Client: What chemical problem does this site pose?

Consultant: The target, a putative transcriptional regulator from Candidatus Nitrososphaera evergladensis, presents a strand with exposed backbone groups beside a lysine-rich helix. A binder must replace the water around those polar groups while fitting the hydrophobic side chains among them.

Client: The target sequence is: MSKKGFYEILKYIDSRGPLHYNDILRHAQGTKVVDSRGQVNIIVNGLTSLGLLDRAVSLDKPVRTSYSISKKGKLVLEFLMRLEKEA

The starting nanobody is: QVQLQESGGGLVQAGESLRLSCAASGGTISDYNMGWFRQAPGKEREFVASINWNGVTYYAMDFVKGRFTISRDNSKNTLYLQMNSLKPEDTAVYYCAADDSGTWINIAGAYSYWGQGTQVTVSS

The two are predicted to dock like this:
């Protein structure tokens, strides 16, 4: 699993969120950030368990989860972006 | 810990408007995901509207969309719910809620901090 995949997916959600899972999946596959669909699920669940994403339940059908960057997630992303620039 | 105090409830006629306020102390509201929930007698507490820390808003479907507007004033550390075109079905206790843990934005069980509520009664 690529550490770059976690960074790139978090960055995408920050720039385009709120997003449904399928939006994140299409972006990750289209930009080849991940090797498989299973990696997208692992990354999104990992980001969520770390508290870096907020979730909302859509009330229209089908019921879907939307993801947006949490305050903690934004701080982590900004730190990582600063490290990348200073390298 | 953040403490929340709702105000602005009361008795109104159908078709009228109310603005609810939720004053926060002991914390800065822009650090929190915040929401309004309501509970009618004999019913479960239900989601009305929320605004996340970054200012993105979420609304319950249909029964509030287009009639209710959530907003915040960071300088007054206060959350608002503007309720227009009120219907008897909107009669409930309205609760302000906040959470800082990065979780579900529109689910009551996800919120850690709650006010004591303000009664809204809409007569026909």
């Amino acid at each position: 699993m690529s550490k770059k995949g976690f960074y790139e997916i978090l960055k995408y959600i920050d720039s385009r969120g709120p997003l449904h899972y399928n939006d994140i999946l299409r972006h990750a596959q289209g930009t080849k950030v991940v090797d498989s669909r299973g990696q997208v699920n692992i990354i999104v669940n990992g980001l969520t368990s770390l508290g870096l994403l907020d979730r909302a339940v859509s009330l229209d059908k089908p019921v879907r989860t939307s993801y947006s960057i949490s305050k903690k997630g934004k701080l982590v992303l900004e730190f990582l972006m600063r490290l990348e620039k200073e390298a | 810990q953040v403490q929340l105090q709702e105000s602005g409830g009361g008795l109104v006629q159908a078709g009228e408007s109310l603005r609810l306020s939720c004053a926060a102390s002991g914390g800065t509201i822009s650090d929190y995901n915040m929401g309004w929930f309501r509970q009618a007698p004999g019913k479960e507490r239900e989601f009305v509207a929320s605004i996340n820390w970054n200012g993105v808003t979420y609304y319950a479907m249909d029964f509030v969309k287009g009639r209710f507007t959530i907003s915040r004033d960071n300088s007054k550390n206060t959350l608002y719910l503007q309720m227009n075109s009120l219907k008897p079905e909107d009669t409930a206790v309205y609760y302000c809620a906040a959470d800082d843990s990065g979780t579900w934005i529109n689910i009551a069980g996800a919120y850690s901090y709650w006010g004591q509520g303000t009664q809204v009664t809409v007569s026909s």

Consultant: Numbering runs sequentially along each chain, not by an antibody scheme. All structures and binding outcomes here come from computer models, not measurements.

Client: What does G102T do in the binder's CDR3?

Consultant: The glycine lightly brushes target G51, L53, D54 and S70. Predicted binding is sharply reduced, and no reliable pose emerges. A branched side chain may not fit so near the target.

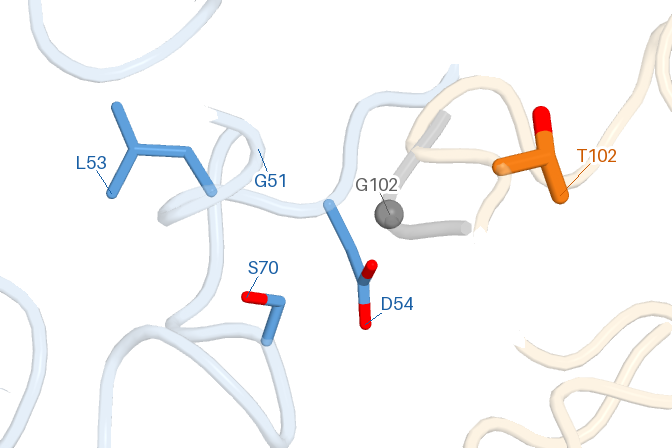
G102T with target G51, L53, D54 and S70, showing the old residue in gray, the new in orange and the target in blue. Throughout, dashed lines are the polar contacts of just the one model drawn; only those that persist from model to model count as bonds in the text.

Client: And W53F, in CDR2?

Consultant: The tryptophan hydrogen-bonds to the backbone of target I69 and rests against I69, S70, K71 and K74. The variant is far less likely to bind, by the model. Its placement is uncertain, but phenylalanine lacks the indole NH and offers less surface, and either loss could matter.

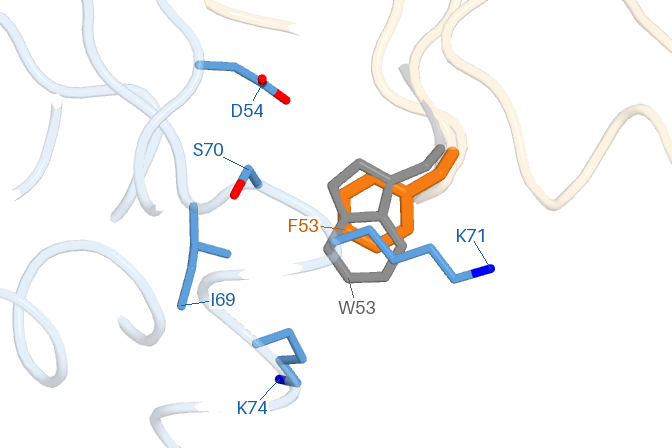
W53F with target I69, S70, K71 and K74.

Client: What about its neighbor, with N52Y?

Consultant: The asparagine only grazes target S68. Tyrosine ranks far lower, with no dependable binding geometry. Its ring may crowd the interface.

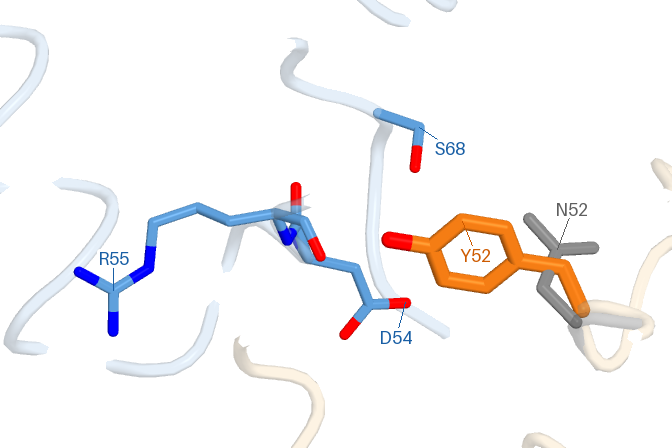
N52Y with target D54, R55 and S68.

Client: How does W104R fare?

Consultant: This CDR3 tryptophan lies against target R55, A56, V57 and T65. Arginine is expected to reduce affinity greatly, and the model cannot settle on a complex. It probably sacrifices broad packing while bringing positive charge near R55.

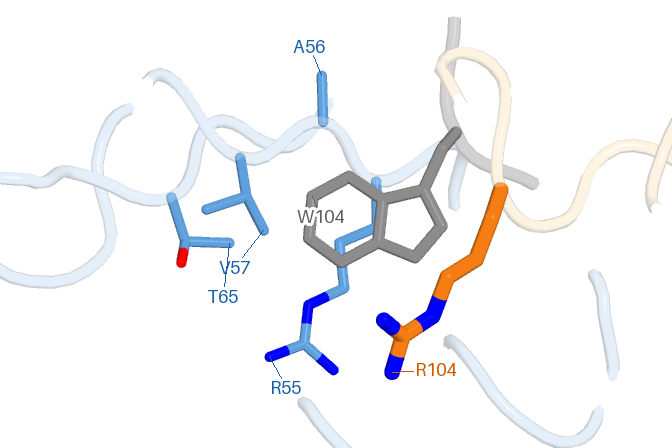
W104R with target R55, A56, V57 and T65.

Client: What about Y59F, in CDR2?

Consultant: The tyrosine makes glancing contact with target L59. Predicted binding is essentially unchanged. Phenylalanine makes the same light contact, so the hydroxyl seems dispensable. The starting design remains the incumbent, the best so far.

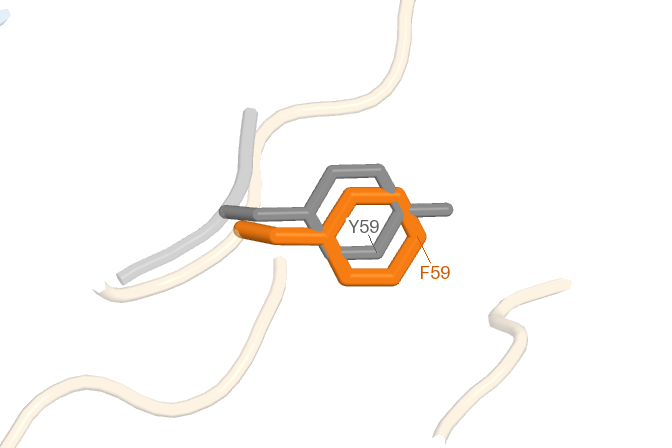
Y59F, with no target residue close enough to be drawn.

Client: And G102S?

Consultant: This again replaces the glycine near target G51, L53, D54 and S70. The variant is expected to be a weaker binder, though the drop is smaller than with threonine. Its pose is unreliable, and even a small side chain may intrude.

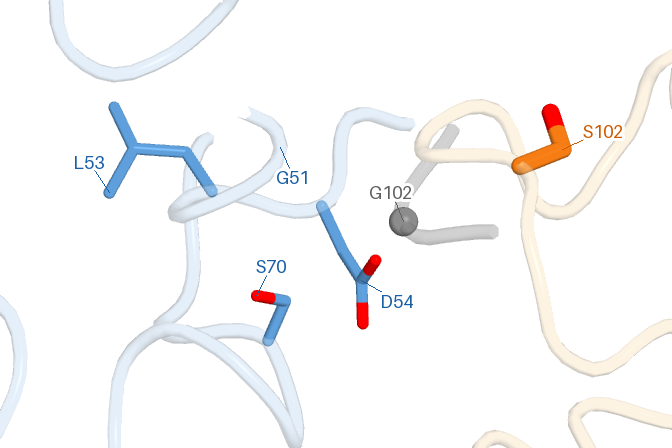
G102S with target G51, L53, D54 and S70.

Client: What about G102D?

Consultant: Aspartate replaces the same lightly touching glycine, and predicted binding falls steeply, with no trustworthy pose. Repulsion from target D54 could contribute, but the neutral replacements suggest a need for glycine's small size or backbone freedom.

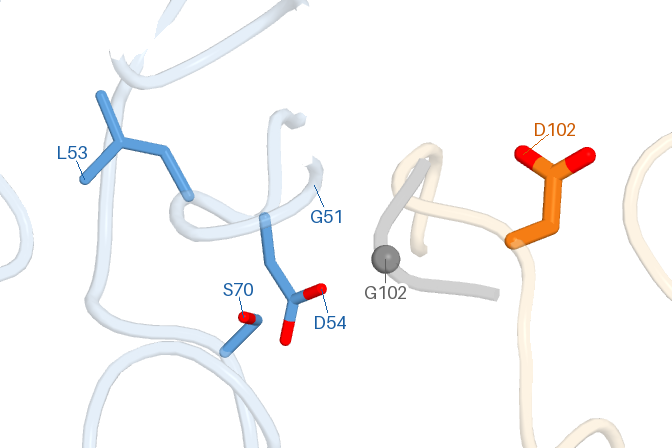
G102D with target G51, L53, D54 and S70.

Client: How about S30N, Y59Q and T103L together?

Consultant: Binder S30, in CDR1, has no lasting target contact, Y59 skims target L59, and T103 makes backbone hydrogen bonds with target D54 and R55. The combination ranks far lower. Its contacts are uncertain, and no single change can be blamed.

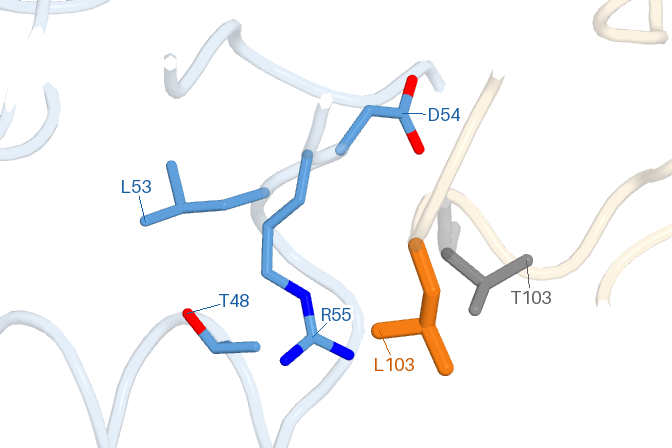
T103L with target T48, L53, D54 and R55.

Client: What does I107V do?

Consultant: This CDR3 isoleucine leans on target V57. Valine is less likely to bind, by the model, and yields no convincing pose. With one carbon fewer, it may not reach that hydrophobic partner as well.

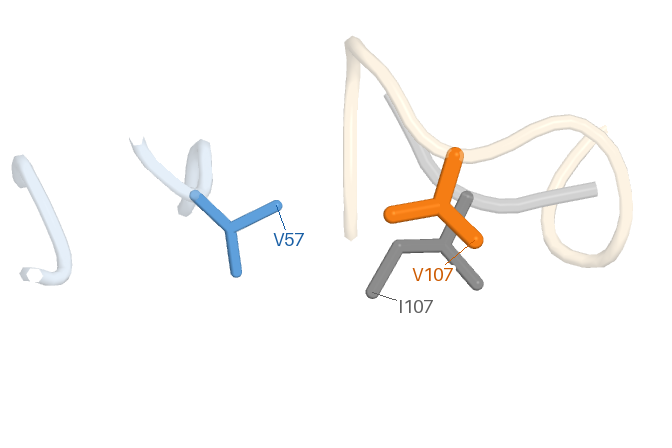
I107V with target V57.

Client: And N52T?

Consultant: The asparagine, as before, just reaches target S68. Predicted binding is improved, and this variant becomes the incumbent. Threonine also only brushes S68, while binder W53 loses its packing against target I69, so the contacts do not explain the gain. A compact, branched residue might support the loop's shape.

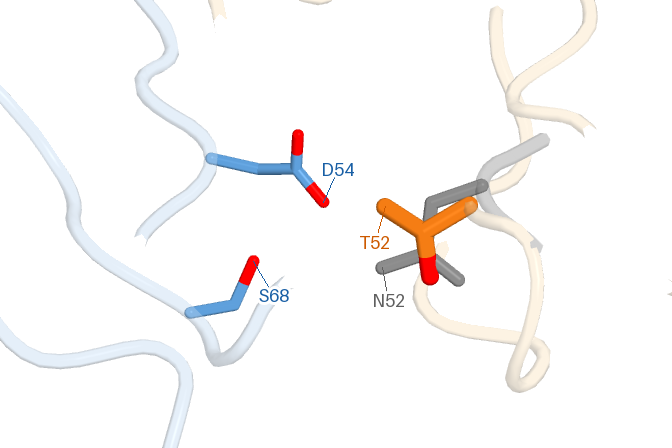
N52T with target D54 and S68.

Client: What about V56A, S101F and G102K on that background?

Consultant: Binder V56, in CDR2, rests on target P18, S101 grazes target D54, and G102 sits near target G51, L53, D54 and S70. The variant is expected to be a much weaker binder and has no reliable pose. Losing the glycine is a plausible cause, but the changes are not separated.

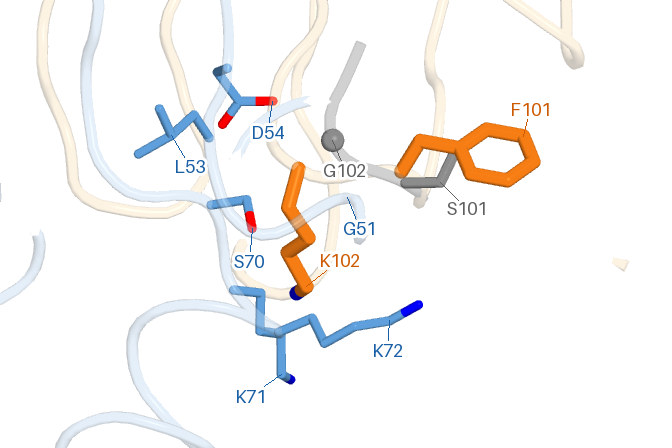
G102K and S101F with target G51, L53, D54, S70, K71 and K72.

Client: How does T52D fare?

Consultant: The threonine has only its light contact with target S68. Aspartate ranks far lower, leaving the binding geometry unresolved. It is about the size of the original asparagine, so its charge, near target D54, is the likelier difficulty.

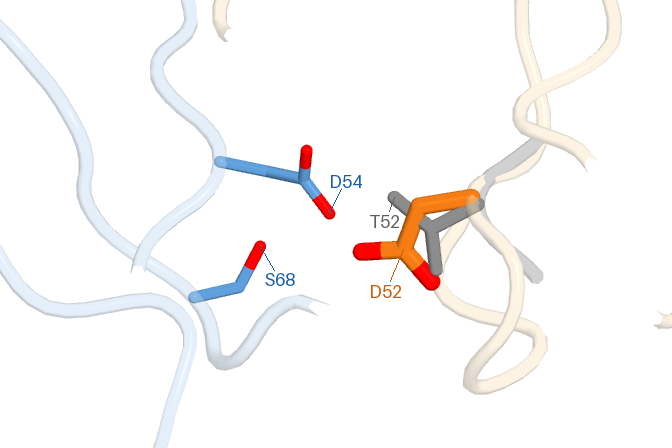
T52D with target D54 and S68.

Client: And N33A, G102K and I105F together?

Consultant: Binder N33, in CDR1, hydrogen-bonds to target D54, and G102 lies close to that same residue. Binder I105 contacts target D54 and A56 and pairs its backbone with R55. Predicted binding is greatly reduced, with no credible complex. A lost hydrogen bond or added bulk could each be responsible.

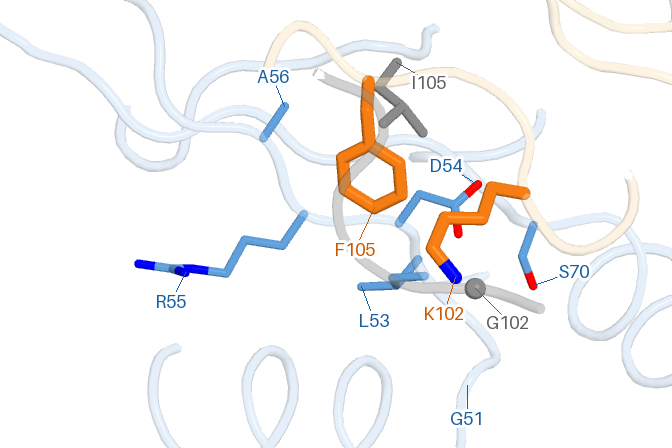
I105F and G102K with target G51, L53, D54, R55, A56 and S70.

Client: What about D31W, T103H and N106F?

Consultant: Binder D31 forms a salt bridge with target K71, and T103 has its backbone bonds to target D54 and R55. Binder N106 lies against target A56 and V57, hydrogen-bonding to the V57 backbone. This set is far less likely to bind, by the model, and cannot be placed with confidence. Three rings replace small polar groups, though their individual costs are unknown.

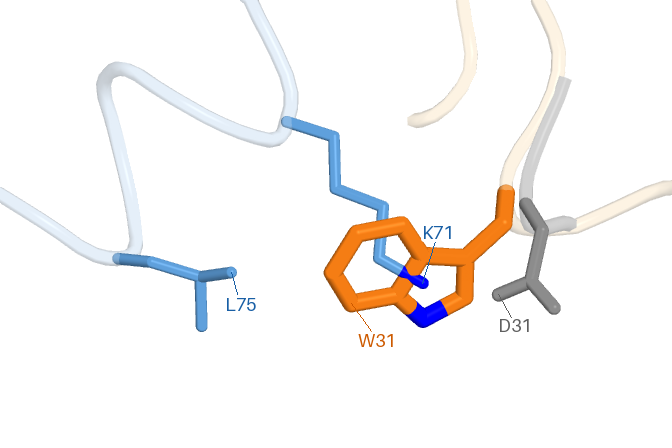
D31W with target K71 and L75.

Client: How about S101T, T103K and S112D, all in CDR3?

Consultant: Binder S101 skims target D54, T103 makes those same backbone bonds, and S112 has no persistent target contact. The combination is expected to enhance affinity and becomes the incumbent. T101 now nestles against target S70 and K71 and hydrogen-bonds to the K71 backbone. K103 keeps the backbone pairing with R55 but loses the bond to D54, while D112 still makes no steady contact. The threonine's new contacts could explain the gain, but no variant isolates them.

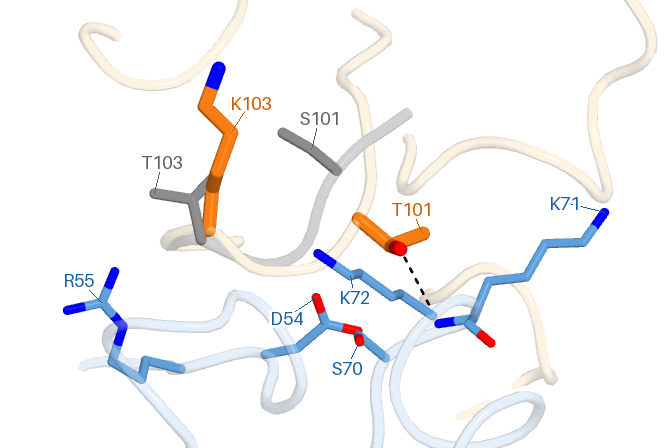
S101T and T103K with target D54, R55, S70, K71 and K72.

Client: What does I105V do?

Consultant: The isoleucine sits against target D54 and A56, its backbone paired with R55. Valine ranks higher and is carried forward with the earlier gains. It keeps the same contacts, so they offer no explanation. It may fit a tight space more easily while keeping the branched shape that suits strand pairing.

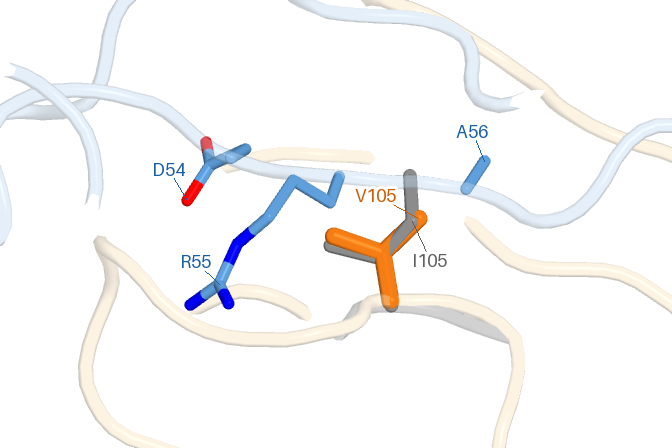
I105V with target D54, R55 and A56.

Client: And V105H?

Consultant: The valine has those same contacts with target D54, R55 and A56. With histidine, predicted binding drops sharply and no dependable pose remains. A larger, polar ring probably suits this close packing poorly.

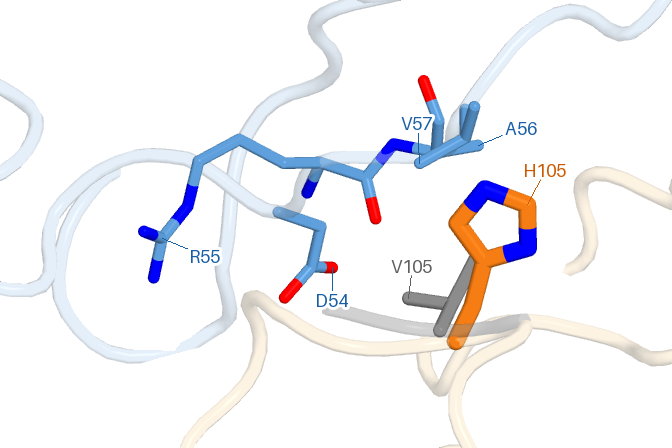
V105H with target D54, R55, A56 and V57.

Client: What about D31Y?

Consultant: This CDR1 aspartate pairs with the positive charge of target K71. The variant is expected to be a far weaker binder, and its placement is uncertain. Tyrosine cannot form the salt bridge, which likely matters, although its bulk may too.

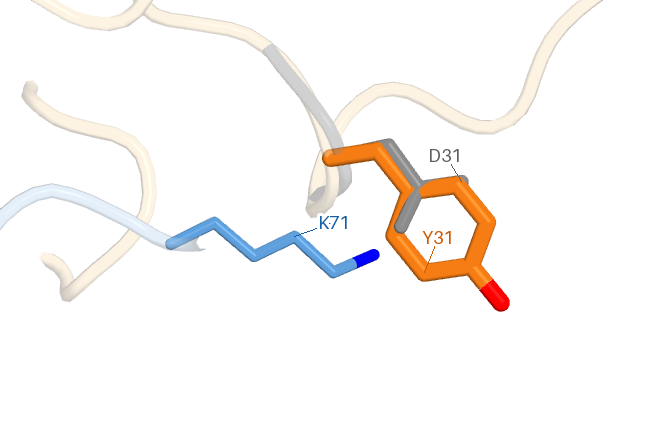
D31Y with target K71.

Client: Which design is best overall?

Consultant: The one carrying N52T, S101T, T103K, S112D and I105V. It ranks far higher than the start and has a confidently predicted interface, in which the backbone of binder G102 also hydrogen-bonds to target D54 and R55.

Its sequence is: QVQLQESGGGLVQAGESLRLSCAASGGTISDYNMGWFRQAPGKEREFVASITWNGVTYYAMDFVKGRFTISRDNSKNTLYLQMNSLKPEDTAVYYCAADDTGKWVNIAGAYDYWGQGTQVTVSS

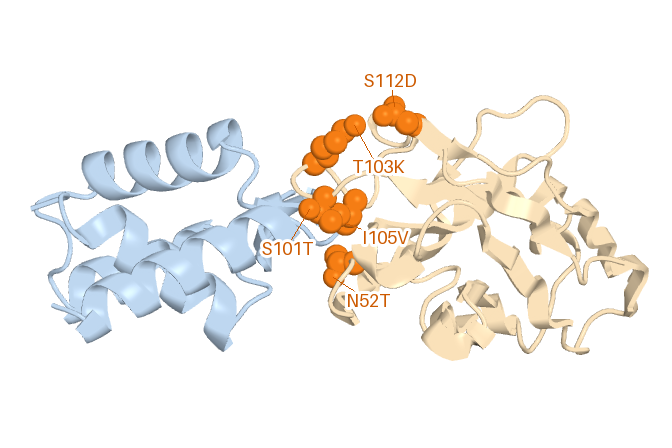
The whole final complex, with the target pale blue, the binder pale orange and side chains that differ from the start as orange spheres.

Client: So what does this target want from a binder?

Consultant: The predictions favor a CDR3 that follows the target strand from D54 to V57, with binder positions 103 and 105 pairing their backbones with R55. That loop does best with glycine at 102, tryptophan at 104, compact valine at 105 and isoleucine at 107. Toward the target helix, the predictions favor binder D31 opposite K71, W53 for packing and a backbone hydrogen bond, and small, neutral threonine beside it at 52.

Binder N33 and N106 supply further hydrogen bonds, though neither is changed alone, and T101, K103 and D112 are supported only as a group. The model argues against adding a side chain at 102, placing a large ring or negative charge at 52, putting histidine at 105, shortening I107, or giving up either interface tryptophan or the salt bridge.